Nanobody edits against Campylobacter lactoferrin binding protein

The target is lactoferrin binding protein from Campylobacter, possibly a single domain of it: MKKSLLFVALCAFAGQLAAAEMPAACEEYKKVSYDFIDSMAKQAQAQGKKDFDVAATKKEFEADYASIKKMSKEEQESTCNQGIAEVKELENMLKMMGSIK

The starting nanobody, numbered sequentially along its chain, is: QVQLVESGGGLVQAGGSLRLSCAASRSPFRIRRMGWYRQAPGKQRELVADITSDGITNYADSVKGRFTIARDNAKNTAYLQMNSLKPEDTAVYYCNAELSIAPGVGLWGQGTQVTVSS

The predicted pose of the binder on its target:
Amino acid sequence: MKKSLLFVALCAFAGQLAAAEMPAACEEYKKVSYDFIDSMAKQAQAQGKKDFDVAATKKEFEADYASIKKMSKEEQESTCNQGIAEVKELENMLKMMGSIK
Amino acid sequence: QVQLVESGGGLVQAGGSLRLSCAASRSPFRIRRMGWYRQAPGKQRELVADITSDGITNYADSVKGRFTIARDNAKNTAYLQMNSLKPEDTAVYYCNAELSIAPGVGLWGQGTQVTVSS
């Protein structure tokens, strides 16, 4: 009767709390998005363009990211994976544009 | 992933009308600005009209009063109503979209031919 049953229940409760966190894909999505915005800002500055507002761009991203937090886990993972793929495509386009004169 | 699909081009007589559509595929990023550029043979590509997600429009002087741009944000689609068409409006019309994540970087459609005969 003094089994680990109570201890297992507490672990299950802690596990349930951890399951409420966003998928790992969304952490990657945020990281690649911020890195991309920073790369855009550096490229614009090197080209003498003064109209790139990195702070506003990051603020707009944070608002969109906050909306993902309200989705189901399945929707969060799908949306974040799509976002990663789109950022990578934009990175490729940026490299090609930079390479073509 | 984001793709722009243009439609509505074709051959029309001077004084006629055409409506171009540009549908963007779904994206987790907002499309800040959608619009149309055109390029006639031997000329540089020029802005025709664009519209922000907030509905702010911008028109080239050559098309003001004749062309109207509109946008359906729920469908990620922009429309260009072209009235009182002139032979000098003959060009390939390209949809352009700017994603919120990439200010100043435009995604381009494949283009649609508009030909205005006299």
């Amino acid at each position: 009767m003094k089994k680990s049953l109570l201890f297992v229940a507490l672990c299950a409760f802690a596990g349930q709390l951890a399951a409420a966190e966003m998928p790992a894909a969304c952490e990657e999505y945020k990281k690649v998005s911020y890195d991309f915005i920073d790369s855009m800002a550096k490229q614009a500055q090197a080209q003498g363009k003064k109209d790139f507002d990195v702070a506003a761009t990051k603020k707009e991203f944070e608002a969109d990211y906050a909306s993902i937090k309200k989705m189901s886990k399945e929707e969060q993972e799908s949306t974040c994976n799509q976002g990663i793929a789109e950022v990578k495509e934009l990175e490729n386009m940026l490299k090609m544009m930079g390479s073509i004169k | 992933q984001v793709q722009l699909v243009e439609s509505g081009g074709g051959l029309v007589q001077a004084g006629g009308s055409l409506r171009l559509s540009c549908a963007a595929s779904r994206s987790p990023f907002r499309i800040r600005r959608m619009g149309w550029y055109r390029q006639a043979p031997g000329k540089q590509r020029e802005l025709v009209a664009d519209i922000t997600s907030d509905g702010i429009t911008n028109y080239a002087d050559s098309v003001k009063g004749r062309f109207t741009i509109a946008r359906d944000n729920a469908k990620n689609t922009a429309y260009l109503q072209m009235n009182s068409l002139k032979p000098e409006d003959t060009a390939v019309y390209y949809c352009n979209a700017e994603l919120s994540i990439a200010p100043g970087v435009g995604l381009w459609g494949q283009g649609t031919q508009v030909t205005v005969s006299s």

All structures and binding outcomes here come from computation, not measurement.

What does p.Phe29Val, in the binder's CDR1, do to the starting design? Predicted affinity is higher, and this mutant becomes the parent. Phe29 lay against target Tyr29, Phe61, Glu86 and Val87, whereas valine only grazes that patch and misses Phe61. Other binder residues gain contacts: Pro28 with target Thr79, Arg30 with Asp64, and Ile101 with Phe61. In this setting, the smaller side chain may let its neighbours settle closer.

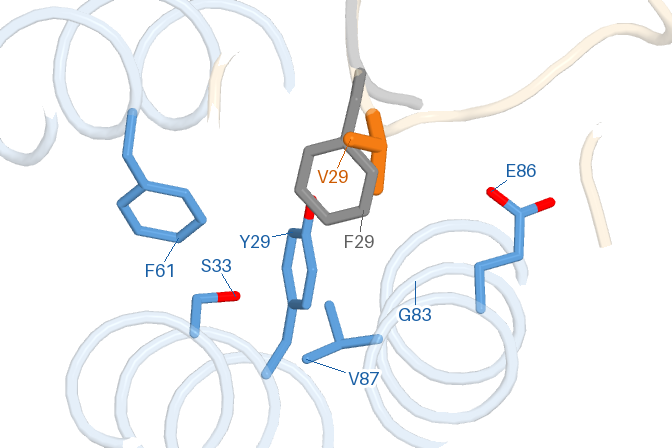
The p.Phe29Val site near target Tyr29, Phe61, Glu86 and Val87, with the old side chain gray, the new one orange and target residues blue. Each close-up shows one of several predicted models, with close polar atoms joined by dashes; only those that persist from model to model count as bonds in the text.

How does the binder fare with p.Pro28Ala and p.Val29Phe in CDR1, plus p.Leu99Phe in CDR3? Predicted affinity is much lower. Phe29 recovers its earlier contacts, but Ala28 trades proline's packing on target Thr79, Gln82 and Gly83 for a backbone hydrogen bond to Glu86. Phe99 finds no lasting partner, and binder Ile101 leaves target Phe61. Lost packing may outweigh the gains, though no single edit can be blamed.

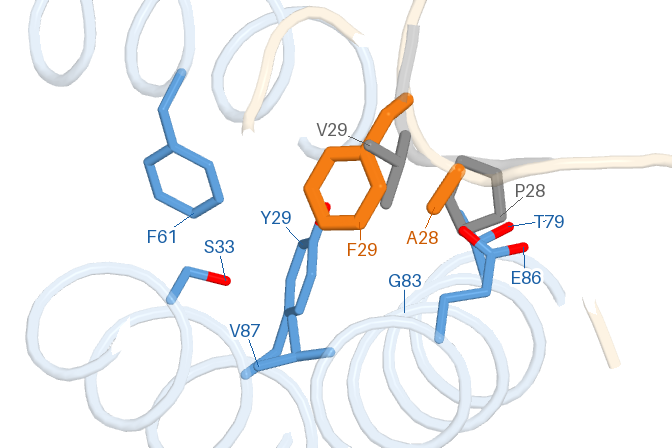
Edits p.Pro28Ala and p.Val29Phe, with target Tyr29, Phe61, Thr79 and Glu86.

What happens with p.Pro28Arg alone? The mutant has lower predicted affinity. Arginine keeps proline's contacts with target Thr79, Gln82 and Gly83, and the backbones of binder residues 28 and 29 now hydrogen-bond to target Glu86. However, binder Arg26 loses its backbone bond to target Gln82. Plausibly, the loop gives up proline's rigidity while arginine finds no salt bridge to compensate.

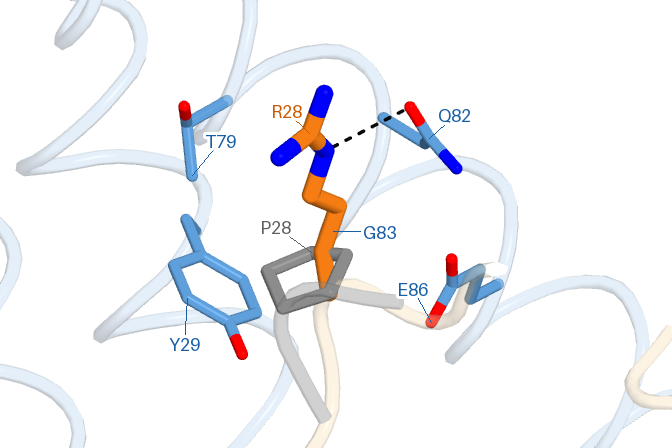
Edit p.Pro28Arg beside target Thr79, Gln82, Gly83 and Glu86.

What is the effect of p.Pro103Tyr in CDR3? Predicted affinity is far lower. Proline rests against both Phe52, in a target loop, and Thr57, in a target helix, while tyrosine keeps only Phe52. The compact proline ring probably suits this spot and helps hold the turn of CDR3 in shape.

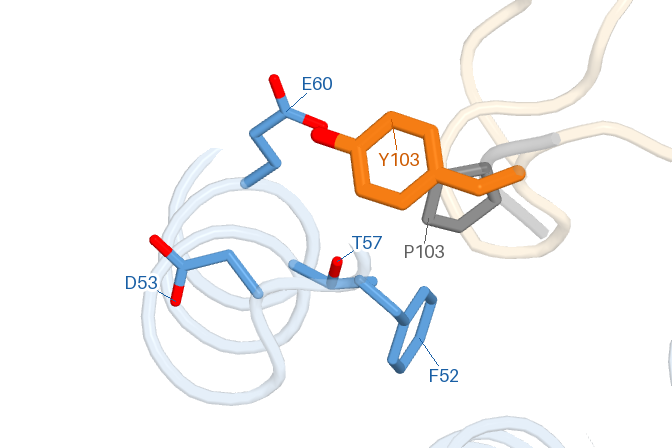
Edit p.Pro103Tyr with target Phe52 and Thr57.

Where do p.Ser27Asn, p.Val29Ile and p.Pro103Asp together leave the binder? They leave it with lower predicted affinity. Asn27 lacks serine's hydrogen bond to target Glu86, and Ile29, like valine, makes only glancing contact. Asp103 keeps target Phe52 but loses Thr57 and brings a negative charge close to Asp51. Binder Ile101 also slips off target Phe61. Charge repulsion and the missing bond are likely costs, but they cannot be separated here.

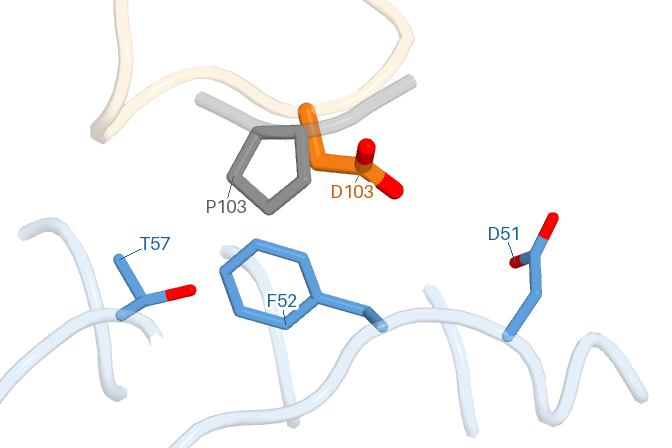
Edit p.Pro103Asp near target Asp51, Phe52 and Thr57.

How does p.Ile56Ser, in CDR2, compare with the parent? Predicted affinity is about the same, and the edit is not kept. Neither side chain makes sustained contact with the target. A backbone hydrogen bond appears between binder Gln1 and target Glu86, without evident benefit.

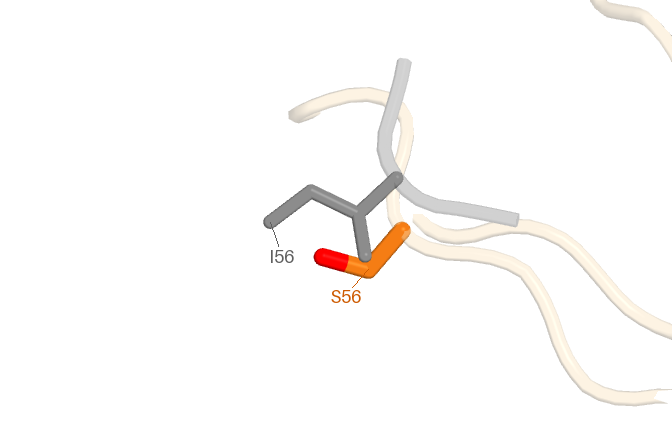
Edit p.Ile56Ser, with no target residue near enough to draw.

What follows from pairing p.Ser27Asn with p.Ile101Met? Predicted affinity is much lower, and the mutant cannot be placed reliably on the target. In the parent, Ser27 hydrogen-bonds to target Glu86, while Ile101 nestles against Phe36, Ile37 and Phe61. Asparagine may lose that bond again, and flexible methionine may fit less snugly than branched isoleucine, but neither idea can be checked.

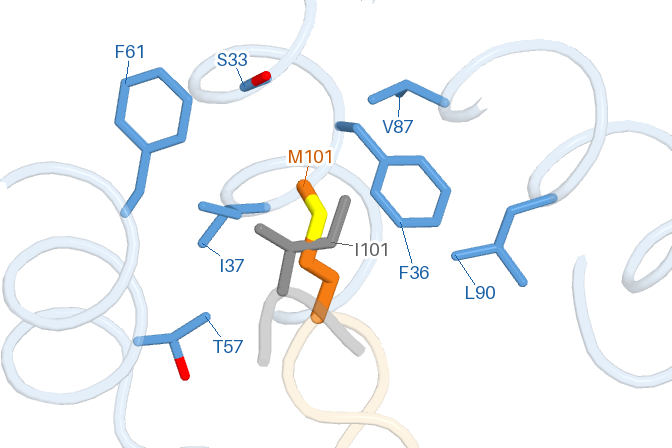
Edit p.Ile101Met among target Phe36, Ile37 and Phe61.

What do p.Ser27Leu, p.Pro28Ile and p.Ala102Lys do in combination? The result is far lower predicted affinity, with no dependable model of the complex. Leucine's side chain cannot replace the hydrogen bond from Ser27 to target Glu86, and isoleucine lacks proline's ring. Lysine puts a long, charged side chain where Ala102 sat against the nonpolar target residues Phe36 and Met40. Any of these could contribute.

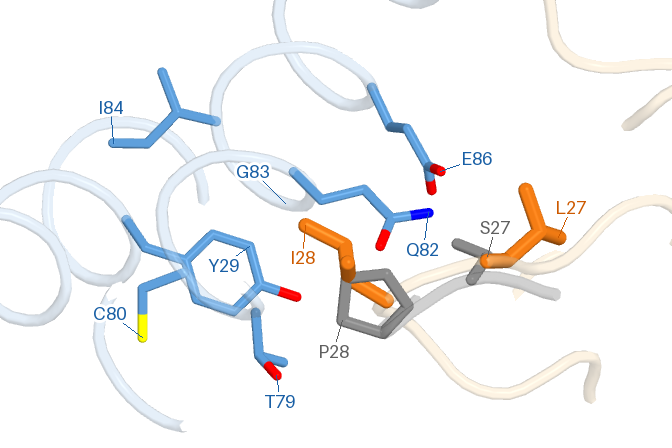
Edits p.Ser27Leu and p.Pro28Ile, overlaid on the parent's pose, near target Thr79, Gln82, Gly83 and Glu86.

How does CDR3 respond to p.Leu99Asp, p.Ser100Asp and p.Leu107Ile? Predicted affinity is sharply lower, and the binding position is uncertain. In the parent, Leu99 brushes target Leu90, Ser100 lies near Thr57, Glu60 and Asp64, and Leu107 leans on Met93. Adding negative charges near an acidic patch is a plausible cause, although the part played by each edit is unknown.

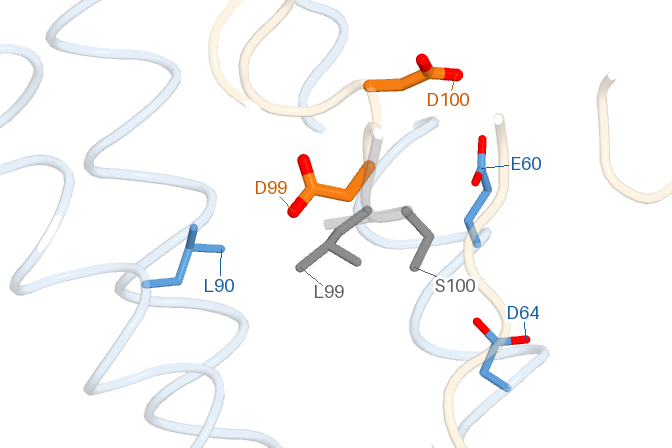
Edits p.Leu99Asp and p.Ser100Asp, overlaid on the parent's pose, with target Glu60, Asp64 and Leu90.

What comes of p.Arg30Leu in CDR1? Predicted affinity is much lower. Arg30 forms salt bridges with target Glu60 and Asp64, which lie a turn apart on a helix. Leucine still touches Asp64 but has no charge to offer. Since this is the only edit, it points to charge pairing as the main contribution of this position.

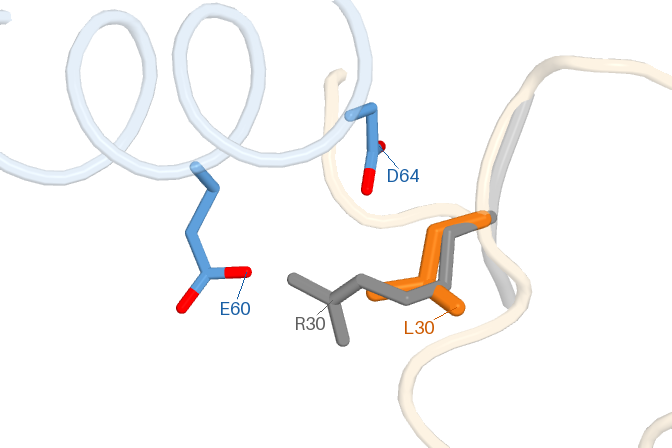
Edit p.Arg30Leu facing target Glu60 and Asp64.

And what of p.Pro28Ser, p.Val29Tyr and p.Ile101Met? This mutant has far lower predicted affinity and no trustworthy placement. The edits replace the proline that packs on target Thr79, Gln82 and Gly83, enlarge binder residue 29, and remove the isoleucine beside target Phe36, Ile37 and Phe61. Disturbing both loops at once may be too much, but there are no reliable new contacts to explain the result.

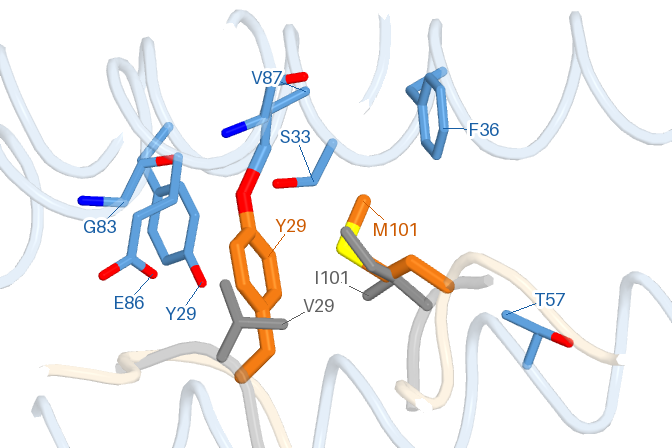
Edits p.Val29Tyr and p.Ile101Met, with target Tyr29, Phe36, Glu86 and Val87.

How do p.Arg30Asn and p.Ser100Ile affect the binder? Predicted affinity is lower by a wide margin. Asn30 hydrogen-bonds to target Asp64 but cannot make arginine's salt bridges. Ile100 presses against target Glu60, which serine only skimmed, placing a nonpolar group beside a charge. Either edit may hurt, and the result agrees with p.Arg30Leu in suggesting that neutral side chains serve this acidic patch poorly.

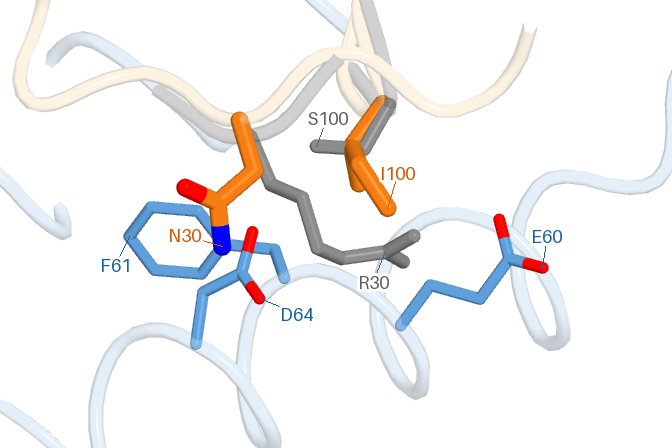
Edits p.Arg30Asn and p.Ser100Ile near target Glu60, Phe61 and Asp64.

What is the outcome of combining p.Pro28Arg, p.Val29Phe and p.Leu99Thr? Predicted affinity is higher, so all three edits pass into the new parent. Arg28 stays on target Thr79, now forms a salt bridge with Asp64, and bonds through its backbone to Glu86. Binder Arg30 releases Asp64 but keeps Glu60. Phe29 lies against target Asp64 and Glu86, and Thr99 lightly touches Glu86 and Leu90. Binder Ser100 gains a hydrogen bond to target Glu60, and the backbone of Val2 gains one to Glu89, while that of Arg26 loses Gln82.

Arg28 alone lowered predicted affinity, and Phe29 was previously reversed with a gain, so their value seems to depend on their neighbours. The rearranged polar contacts may explain the improvement, but no one edit can take the credit.

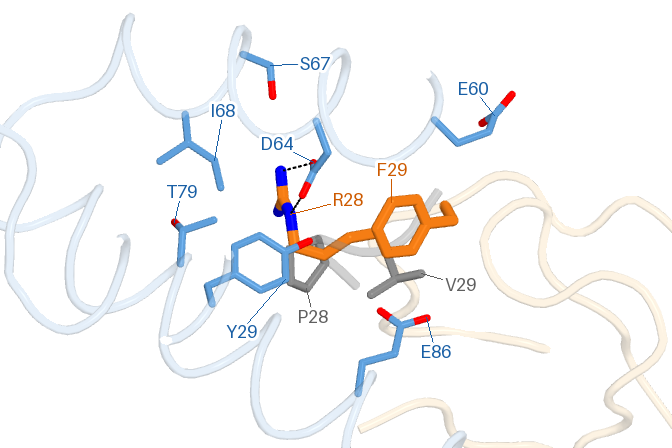
Edits p.Pro28Arg and p.Val29Phe, with target Glu60, Asp64, Thr79 and Glu86.

What does p.Ile101Phe do to this parent? Predicted affinity is essentially unchanged, so isoleucine stays. Ile101 contacts target Glu60 and Phe61, whereas phenylalanine meets Ser33, Phe36, Ile37 and Thr57. Smaller shifts accompany this, including the loss of contact between binder Pro103 and target Met40. The site appears able to take a larger hydrophobic group, exchanging one set of contacts for another.

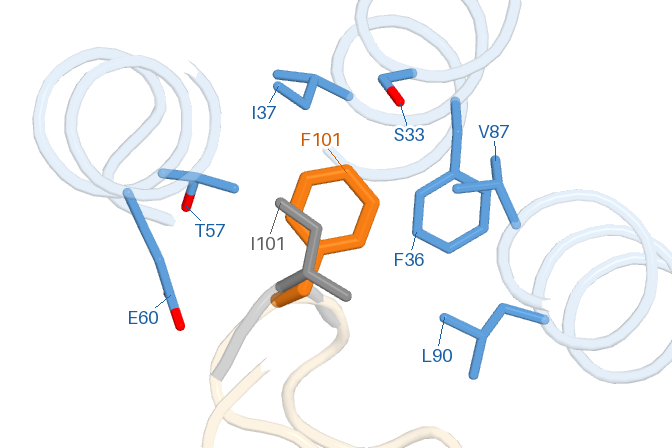
Edit p.Ile101Phe among target Ser33, Phe36, Ile37 and Thr57.

How does the binder take p.Asp54Gly in CDR2? There is no real change in predicted affinity, and the edit is left behind. Neither aspartate nor glycine engages the target here. Binder Phe29 loses its packing on target Glu86, apparently at little cost.

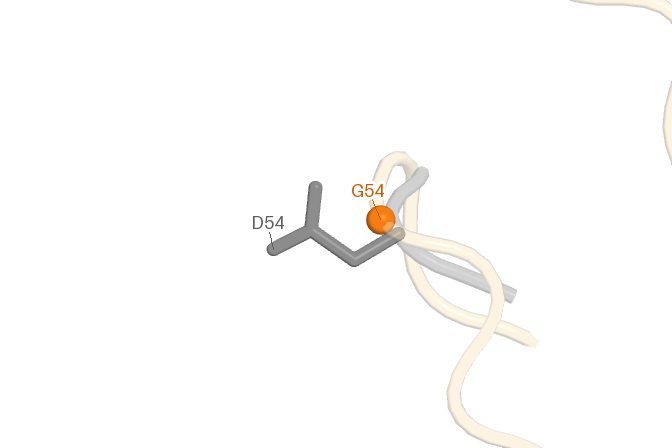
Edit p.Asp54Gly, with no target residue within drawing range.

What results from p.Ile101Arg? Predicted affinity is far lower. Arginine keeps isoleucine's contacts with target Glu60 and Phe61, adding a hydrogen bond to Tyr29 and a salt bridge with Asp64. These look favorable, so the contacts alone do not explain the drop. One possibility is that burying a charge in a largely hydrophobic site costs more than the new bonds repay.

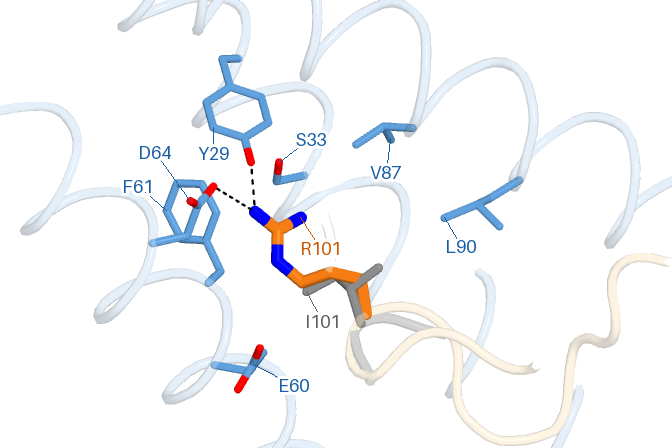
Edit p.Ile101Arg with target Tyr29, Glu60, Phe61 and Asp64.

What happens when p.Asp54Gly and p.Ile56Ser are made together? Predicted affinity stays about level, and the parent is retained. Both CDR2 positions remain clear of the target, consistent with the lack of effect when each was changed separately.

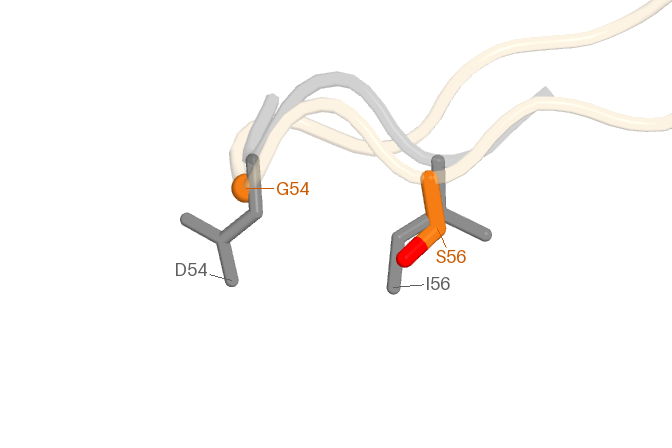
Edits p.Asp54Gly and p.Ile56Ser, with no target residue close enough to show.

How does the pair p.Arg32Ile, in CDR1, and p.Ile56Ser perform? Predicted affinity is higher, and both edits are kept. Neither position holds a stable target contact before or after, so contacts do not account for the gain. Binder Arg32 paired with target Glu60 in the starting design but no longer does in the parent. Because p.Ile56Ser made no difference earlier, p.Arg32Ile is the likelier contributor, perhaps through loop shape, though it is never tried alone.

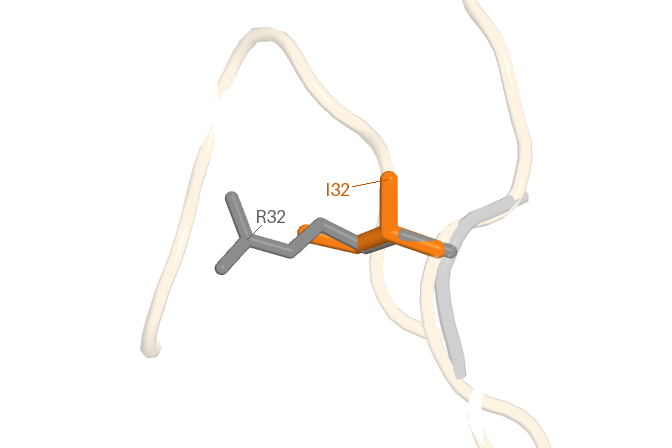
Edit p.Arg32Ile, with no target residue near enough to appear.

This mutant is the best design overall, with much higher predicted affinity than the start and a confidently modelled interface. It carries p.Pro28Arg, p.Arg32Ile, p.Ile56Ser and p.Leu99Thr, with position 29 back at phenylalanine.

Its sequence is: QVQLVESGGGLVQAGGSLRLSCAASRSRFRIIRMGWYRQAPGKQRELVADITSDGSTNYADSVKGRFTIARDNAKNTAYLQMNSLKPEDTAVYYCNAETSIAPGVGLWGQGTQVTVSS

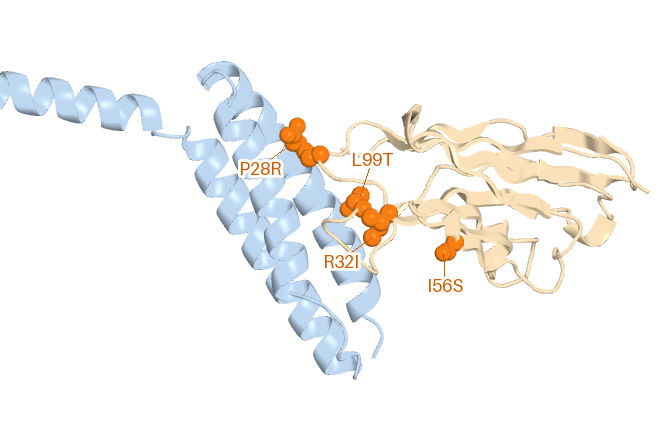
The whole final complex, with the target pale blue, the binder pale orange and side chains that differ from the start as orange spheres.

Against this target, the predictions favor a binder that pairs with its acidic residues and covers its hydrophobic face. Binder Arg30 meets target Glu60, and Arg28 meets Asp64, the latter helping only in a combination with Phe29 and Thr99. Small hydroxyl side chains suit binder positions 27 and 100, bonding to target Glu86 and Glu60, while backbone bonds from Arg28 and Val2 reach Glu86 and Glu89.

The hydrophobic face is CDR3's share. The predictions favor isoleucine at binder position 101, against target Ile37 and Phe61, with phenylalanine doing about as well. Compact Ala102 sits on target Phe36 and Leu90, and rigid Pro103 on Met40 and Phe52. Binder Val105 covers target Met40, Met93 and Met97, and Leu107 rests on Glu89 and Leu90, though neither is varied alone.

The clearest predicted penalties come from removing the charge at binder position 30, putting arginine at 101, or replacing Pro103 with tyrosine. Evidence from combined edits also argues against acidic side chains near target Asp51, Glu60 and Asp64, lysine at binder position 102, and the loss of Ser27. The tested CDR2 positions appear tolerant, whereas CDR1 edits are best judged together with their neighbours.